# Interface mutations in a minibinder against an SCP2 domain

The target was an SCP2 sterol-binding domain-containing protein from Chloroflexota.

Target sequence: MPTIKQLFEWMPQYANEAAIQGVTKTIQFNVTGDDEGQYYIQVADGKVDTGEGAIENPDATITTPADVWLQITSGQLNGAVAYMTGKFKATGDLTVLMAMQNWFNMPGG

Starting binder: SREERYLYREYLRYFQKLVAAARDIEDDAERELALENLERMIEEELKKPPDEFRDMKIRVLRLAKRLVARVREEKRRQ

Co-folded model of the target and the binder:
């Protein structure tokens, strides 16, 4: 499995170009555990950018242990089950959280 | 509008996916936790200030509540 830093570094190359057309949204990630820190995803102008650090006024914020998020993105853990059983926390515009799974061509969805 | 129809479809599919995921949890206690959290999420969304898609969102959220209730009834009979 990749590290959290590697995951965020790789995510732009998995972007679903059709799904992100016309999208202007940002997601803040607060990761705990391994590679603990803040990461962000920014979708705008038909492109996905990611990075480390805090972003102002994110549309949604996800707080998650690193291993939980890696298991979700690898398909080892069902993301919907993880969210509903409290494995990670999400706040803000939930339509962004819902749409995010379509923005990337990844096994964990 | 076109945007409204698209958002309705995606919003509905998302809640249907969440309800289906909860339904498929075999452990009774874990399934009930998931259903409780899903209901809480739906209620929080219903409390948010209205936006330009408010009527569509309300219809989907109310449908999602009924689907949760059906899962509980289905599992109660098992």

All structures and outcomes here came from computational prediction, and none was measured.

## The target's methionines and the binder's loops

The first variant combined Y11V, L18R and L33F. Binder Y11 had rested on target T95 and M98, L18 on target A80 and M84, and L33 on target T85. With these mutations, the complex was predicted to form less readily. No reliable pose emerged; a shorter side chain and a charge facing nonpolar surface may both have cost packing. The starting design remained the incumbent.

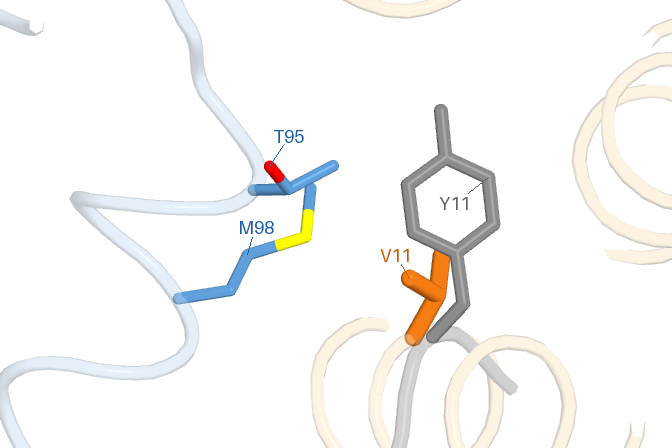
Y11V is overlaid on the earlier pose near target T95 and M98, with the old side chain gray, the new one orange and target residues blue. Dashes in these pictures mark polar contacts in a single prediction; the text counts only contacts that most of the models share.

I25F, E30D and K48M altered contacts with target V81, T85 and the G92 backbone, respectively. The modelled binder gripped the target worse. Its placement was uncertain, but methionine could not have supplied the lysine side chain's hydrogen bond.

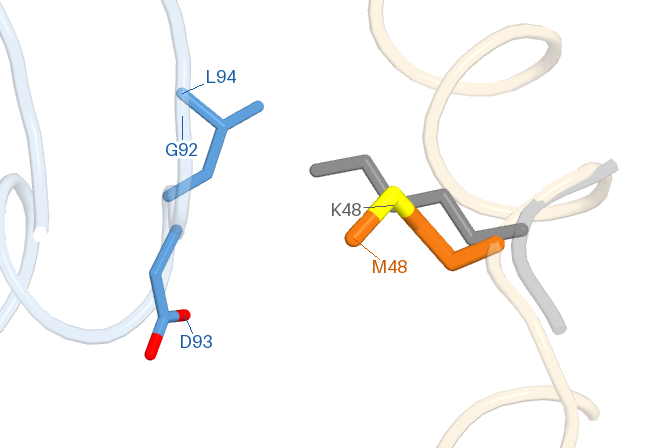
K48M is overlaid on the earlier pose beside target G92, D93 and L94.

L18I and K48I replaced the leucine against target A80 and M84 and the lysine bonded to target G92. Predicted binding strength shrank. The new contacts were unresolved; a β-branched residue in helix 1 or a missing hydrogen bond could have been responsible.

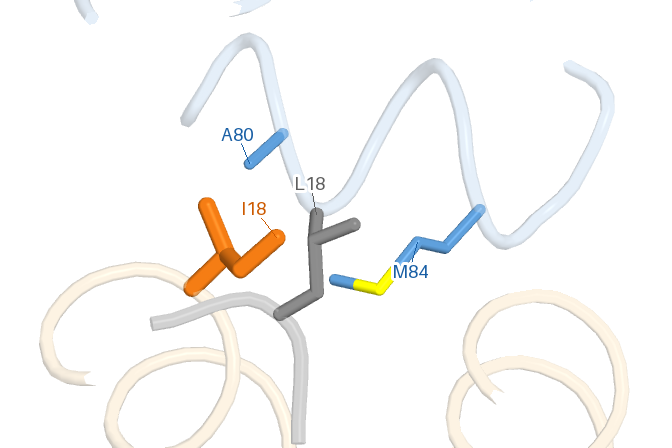
L18I is shown with target A80 and M84.

Next came Y11K, F15R and E30R. Both aromatic residues had touched target M98, and E30 had met target T85. The combination hurt predicted binding and gave no dependable pose, possibly because charged groups were poor substitutes for rings around a methionine.

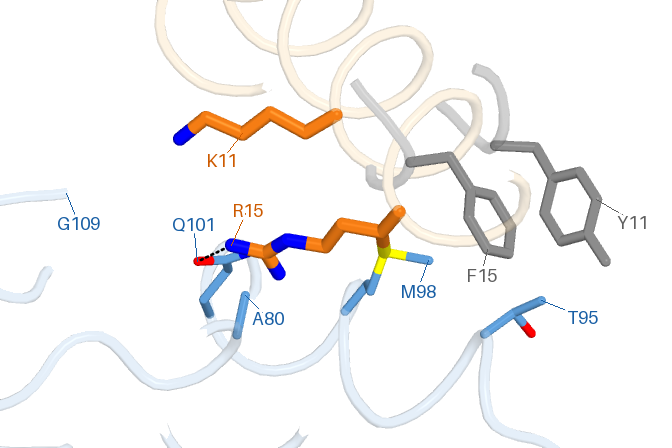
F15R and Y11K appear with target residues including T95, M98 and Q101.

## Helix 2 and the surface around target M84

L33W, N37Y and K48N changed a contact with target T85 and the hydrogen bonds to the target backbone at M84 and G92. Binding was expected to be poorer. The binder could not be placed with confidence, and the two large rings may have crowded helix 2 away from the target.

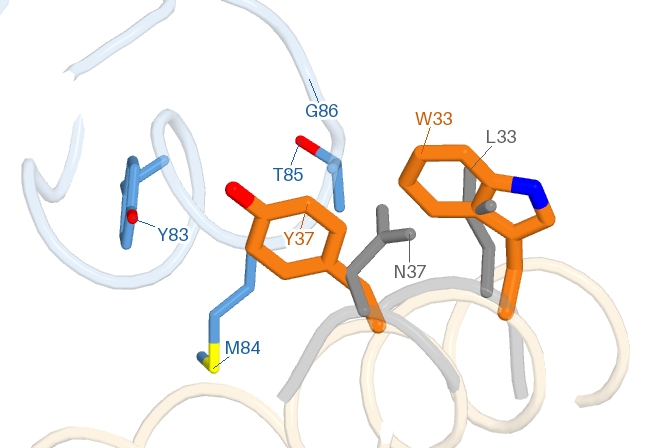
N37Y and L33W are overlaid on the earlier pose beside target Y83, M84, T85 and G86.

L18N, E30D and N37Q affected packing on target A80, M84 and T85, along with the bond to target M84. Introduced into the incumbent, they weakened computed binding. The pose was undetermined, but a polar residue at position 18 and a longer amide at 37 plausibly fitted less well.

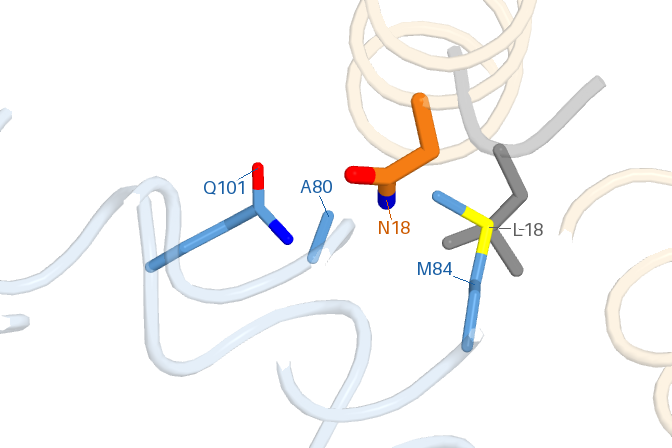
L18N is shown with target A80, M84 and Q101.

E3R changed a residue with no stable target contact, while the accompanying I25S and L33A shortened side chains lying on target V81 and T85. This complex was predicted to form less readily. No clear arrangement emerged, and lost nonpolar surface was one possible cause.

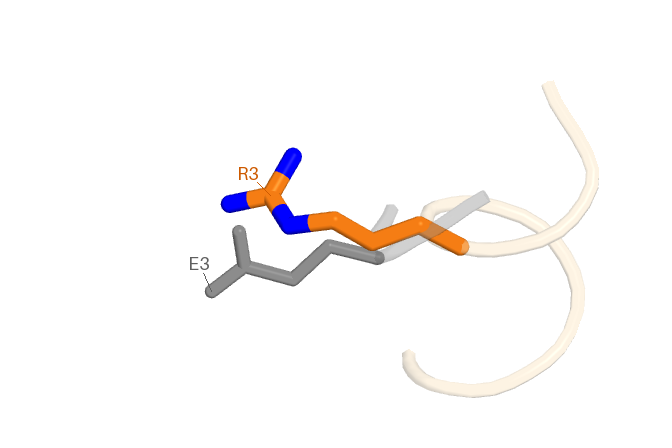
E3R is overlaid on the earlier pose, with no target residue close enough to draw.

A34L enlarged an alanine against target M84, and K48L replaced the hydrogen-bond donor to target G92. With both, the binder's predicted grip was worse. The geometry was unresolved, leaving crowding and the missing bond as candidates. Every K48 replacement had lost, though never alone, and the starting design still stood.

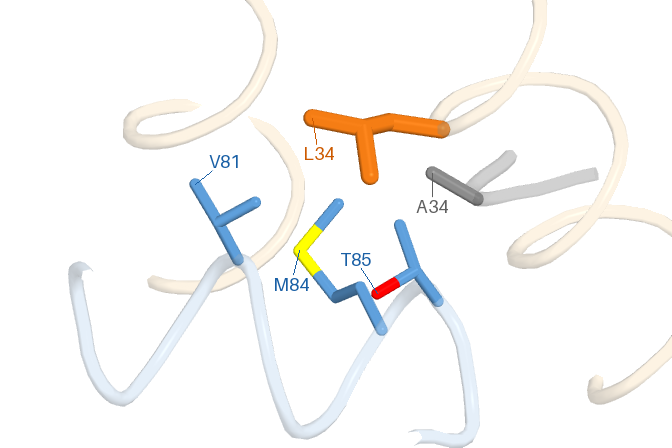
A34L appears beside target V81, M84 and T85.

## The patch around target L94 and M98

Y14A, M41L and K65R were made together. Y14 had lain on target M98 and M41 on target Y83 and L94, whereas K65 had no lasting contact. Predicted binding strength grew greatly, and this variant became the incumbent. A14 and L41 kept their predecessors' partners. F15 gained target L94, and L18 reached target M98 as Y11 lost it. Removing a bulky ring may have let helix 1 settle more snugly, although no mutation was isolated.

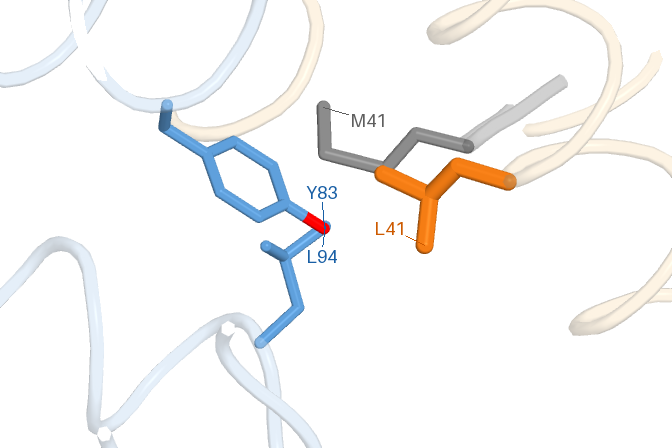
M41L is shown against target Y83 and L94.

The next pair, R31L and F53E, involved residues that had not steadily touched the target. It helped predicted binding greatly and was carried forward. L31 still made no stable contact, and E53 lay near the like charge of target D93, so their own contacts did not explain the gain. Elsewhere, K17 reached target M98, and N37 added packing on target M84 and a hydrogen bond to the target Y83 backbone. F15 and L41 left target L94, and E30 left target T85, suggesting that the binder had shifted.

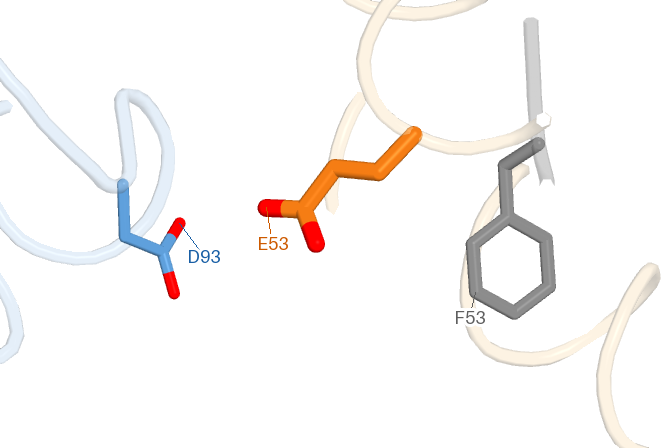
F53E is shown near target D93, with the old binder overlaid on the new pose.

Y11L and A14D replaced a ring on target L94 and T95 and a methyl group on target T95 and M98. Binding was expected to be far poorer. L11 retained only target T95 and D14 only target M98. E10, K17 and A21 also lost packing, although L33 gained some. Reduced coverage and a carboxylate against methionine probably loosened helix 1.

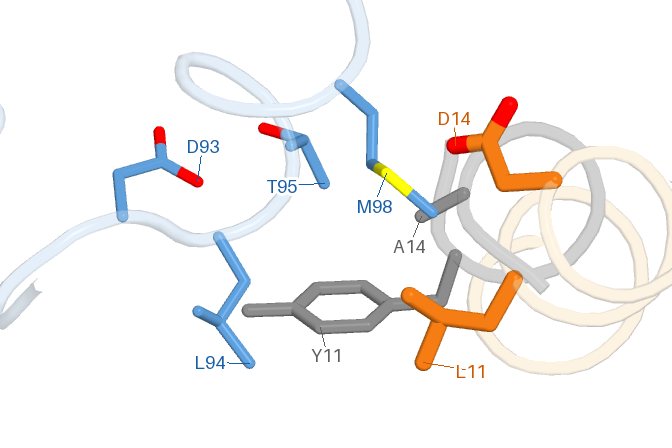
Y11L and A14D appear with target D93, L94, T95 and M98.

I25F, L38W and V68M enlarged residues that had, respectively, touched target V81, rested on target M84 and grazed that methionine. Their introduction sharply weakened modelled binding. No trustworthy pose remained, perhaps because this region lacked room for the added bulk.

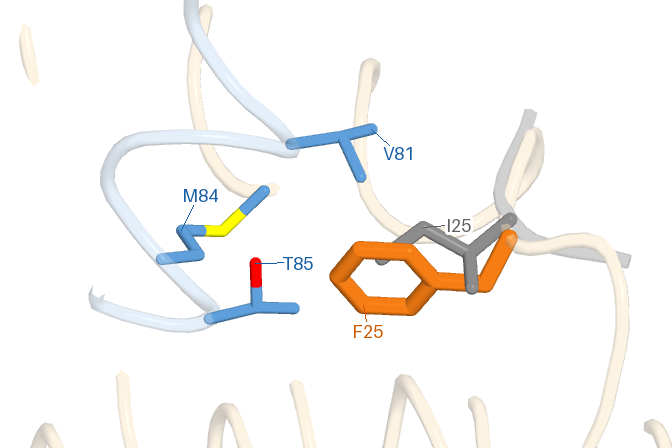
I25F is shown beside target V81, M84 and T85.

Y11F, K17R and E30Q were chemically modest changes. Y11 had covered target L94 and T95, K17 had touched target M98 and hydrogen-bonded to target N102, and E30 had formed a salt bridge with target K87. The complex was predicted to form far less readily. Its contacts could not be assigned, but losing the salt bridge or the tyrosine hydroxyl may have mattered.

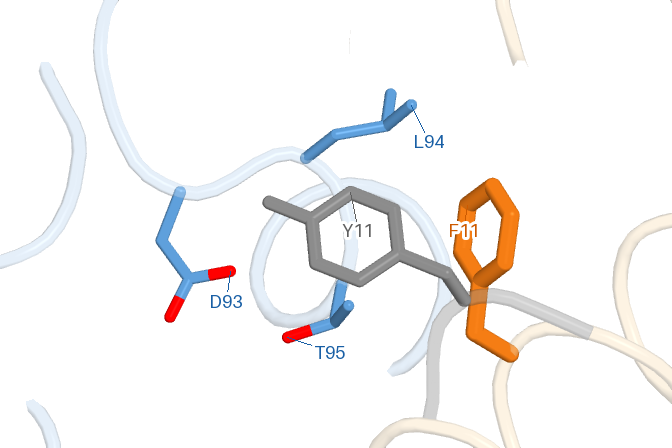
Y11F is overlaid on the earlier pose near target D93, L94 and T95.

## Helix 1 and the interface rim

E10Q, K17V and D24L removed three charges from helix 1. E10 had contacted target T95, K17 had engaged target M98 and N102, and D24 had only brushed target N78. The modelled binder gripped better and became the incumbent. Q10 and V17 preserved the packing, without the bond to target N102, while L24 settled on target N78 and V81. E53 was no longer close to target D93. The extended nonpolar contact and reduced repulsion could both have contributed.

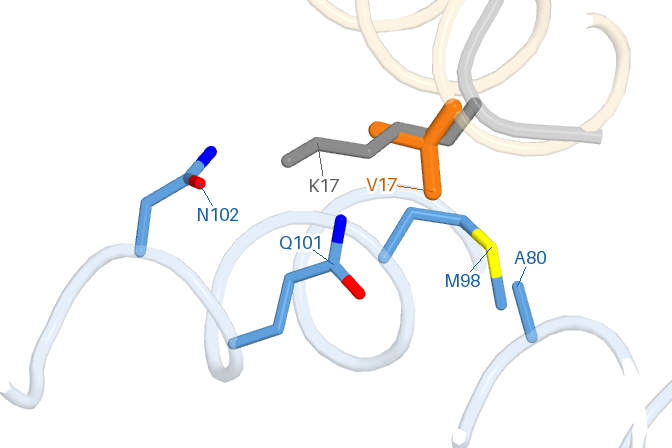
K17V appears with target A80, M98, Q101 and N102.

Q10K, A21G and K57N followed. Q10 had touched target T95, A21 had sat on target A80 and V81, and K57 had lain along target L94 while bonding to the target G92 backbone. Predicted binding strength shrank markedly. K10 kept its contact but approached the like charge of target K25, G21 only skimmed the surface, and N57 made no stable contact. Y11, L24 and A34 lost some packing, while A14, F15 and L18 gained some. Any of the three mutations could have contributed.

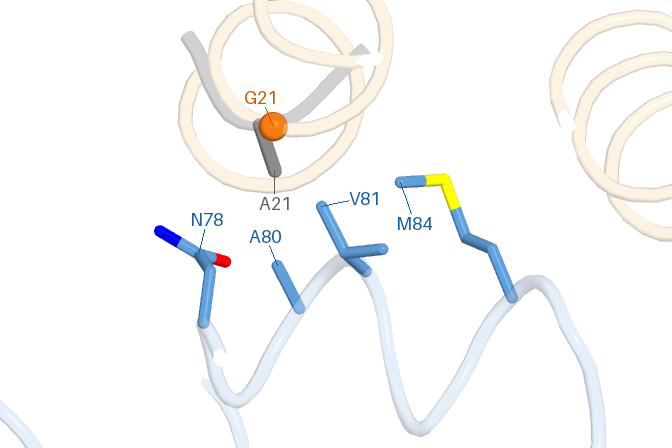
A21G is shown with target N78, A80, V81 and M84.

Q10K, at the contact with target T95, was then combined with Y8R and R13E, at sites without steady target partners. The set left predicted binding about the same and was not retained. K10 still touched target T95, and E53 again neared target D93. R8 and E13 stayed out of contact, which probably explained why they were tolerated.

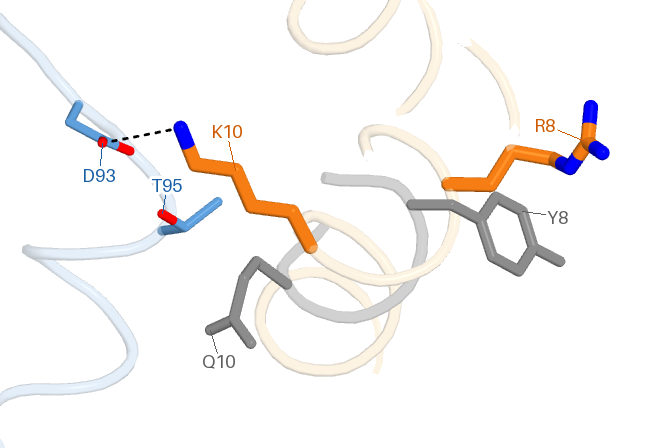
Q10K and Y8R appear with target D93 and T95.

A21G removed the methyl group on target A80 and V81, this time alongside L67A, at a site with no persistent target contact. Binding was expected to be comparable, and the incumbent was kept. G21 made only glancing contacts, L18 gained target Y83, and N37 lost target G86. Since both Q10K and A21G had been tolerated in other company, K57N was the likeliest cause of the earlier large loss, although a combined effect remained possible.

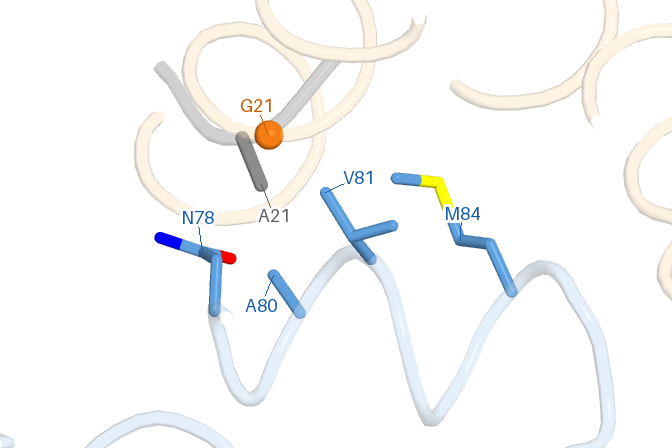
A21G is drawn beside target N78, A80, V81 and M84.

## The whole interface

The best design carried E10Q, Y14A, K17V, D24L, R31L, M41L, F53E and K65R. Its interface was modelled with confidence, and it was predicted to bind far better than the start.

Final binder: SREERYLYRQYLRAFQVLVAAARLIEDDAELELALENLERLIEEELKKPPDEERDMKIRVLRLARRLVARVREEKRRQ

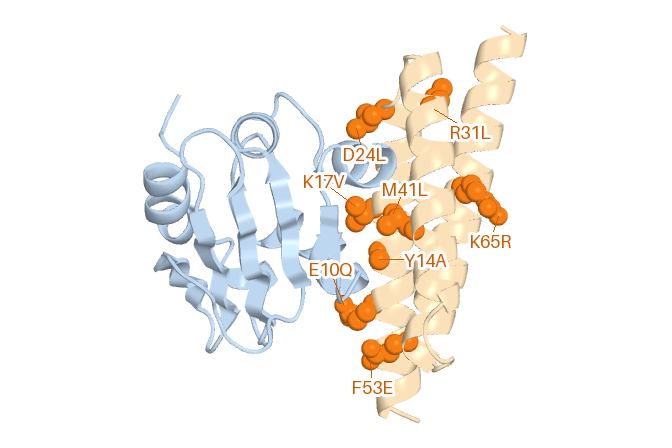
The final complex is shown with the target pale blue, the binder pale orange and the side chains that differ from the start as orange spheres.

The predictions favored compact, nonpolar side chains around the target's methionines: binder A14, V17 and L18 on target M98, and binder L18, A34 and L38 on target M84. Binder A21, L24 and I25 covered target V81, L41 met target Y83, and Y11 and V60 lay on target L94. Three polar anchors completed the interface: an amide at N37 for the target backbone at Y83 and M84, a long donor at K57 for the target G92 backbone, and an acid at E30 for target K87.

The predictions disfavored variants that put charged or polar groups at binder positions 14, 15 or 18, added bulk at 25, 34 or 38, replaced Y11, or altered those anchors. Positions 8, 10, 13, 21 and 67 appeared more permissive. Because every variant combined mutations, these preferences for individual positions remained inferences.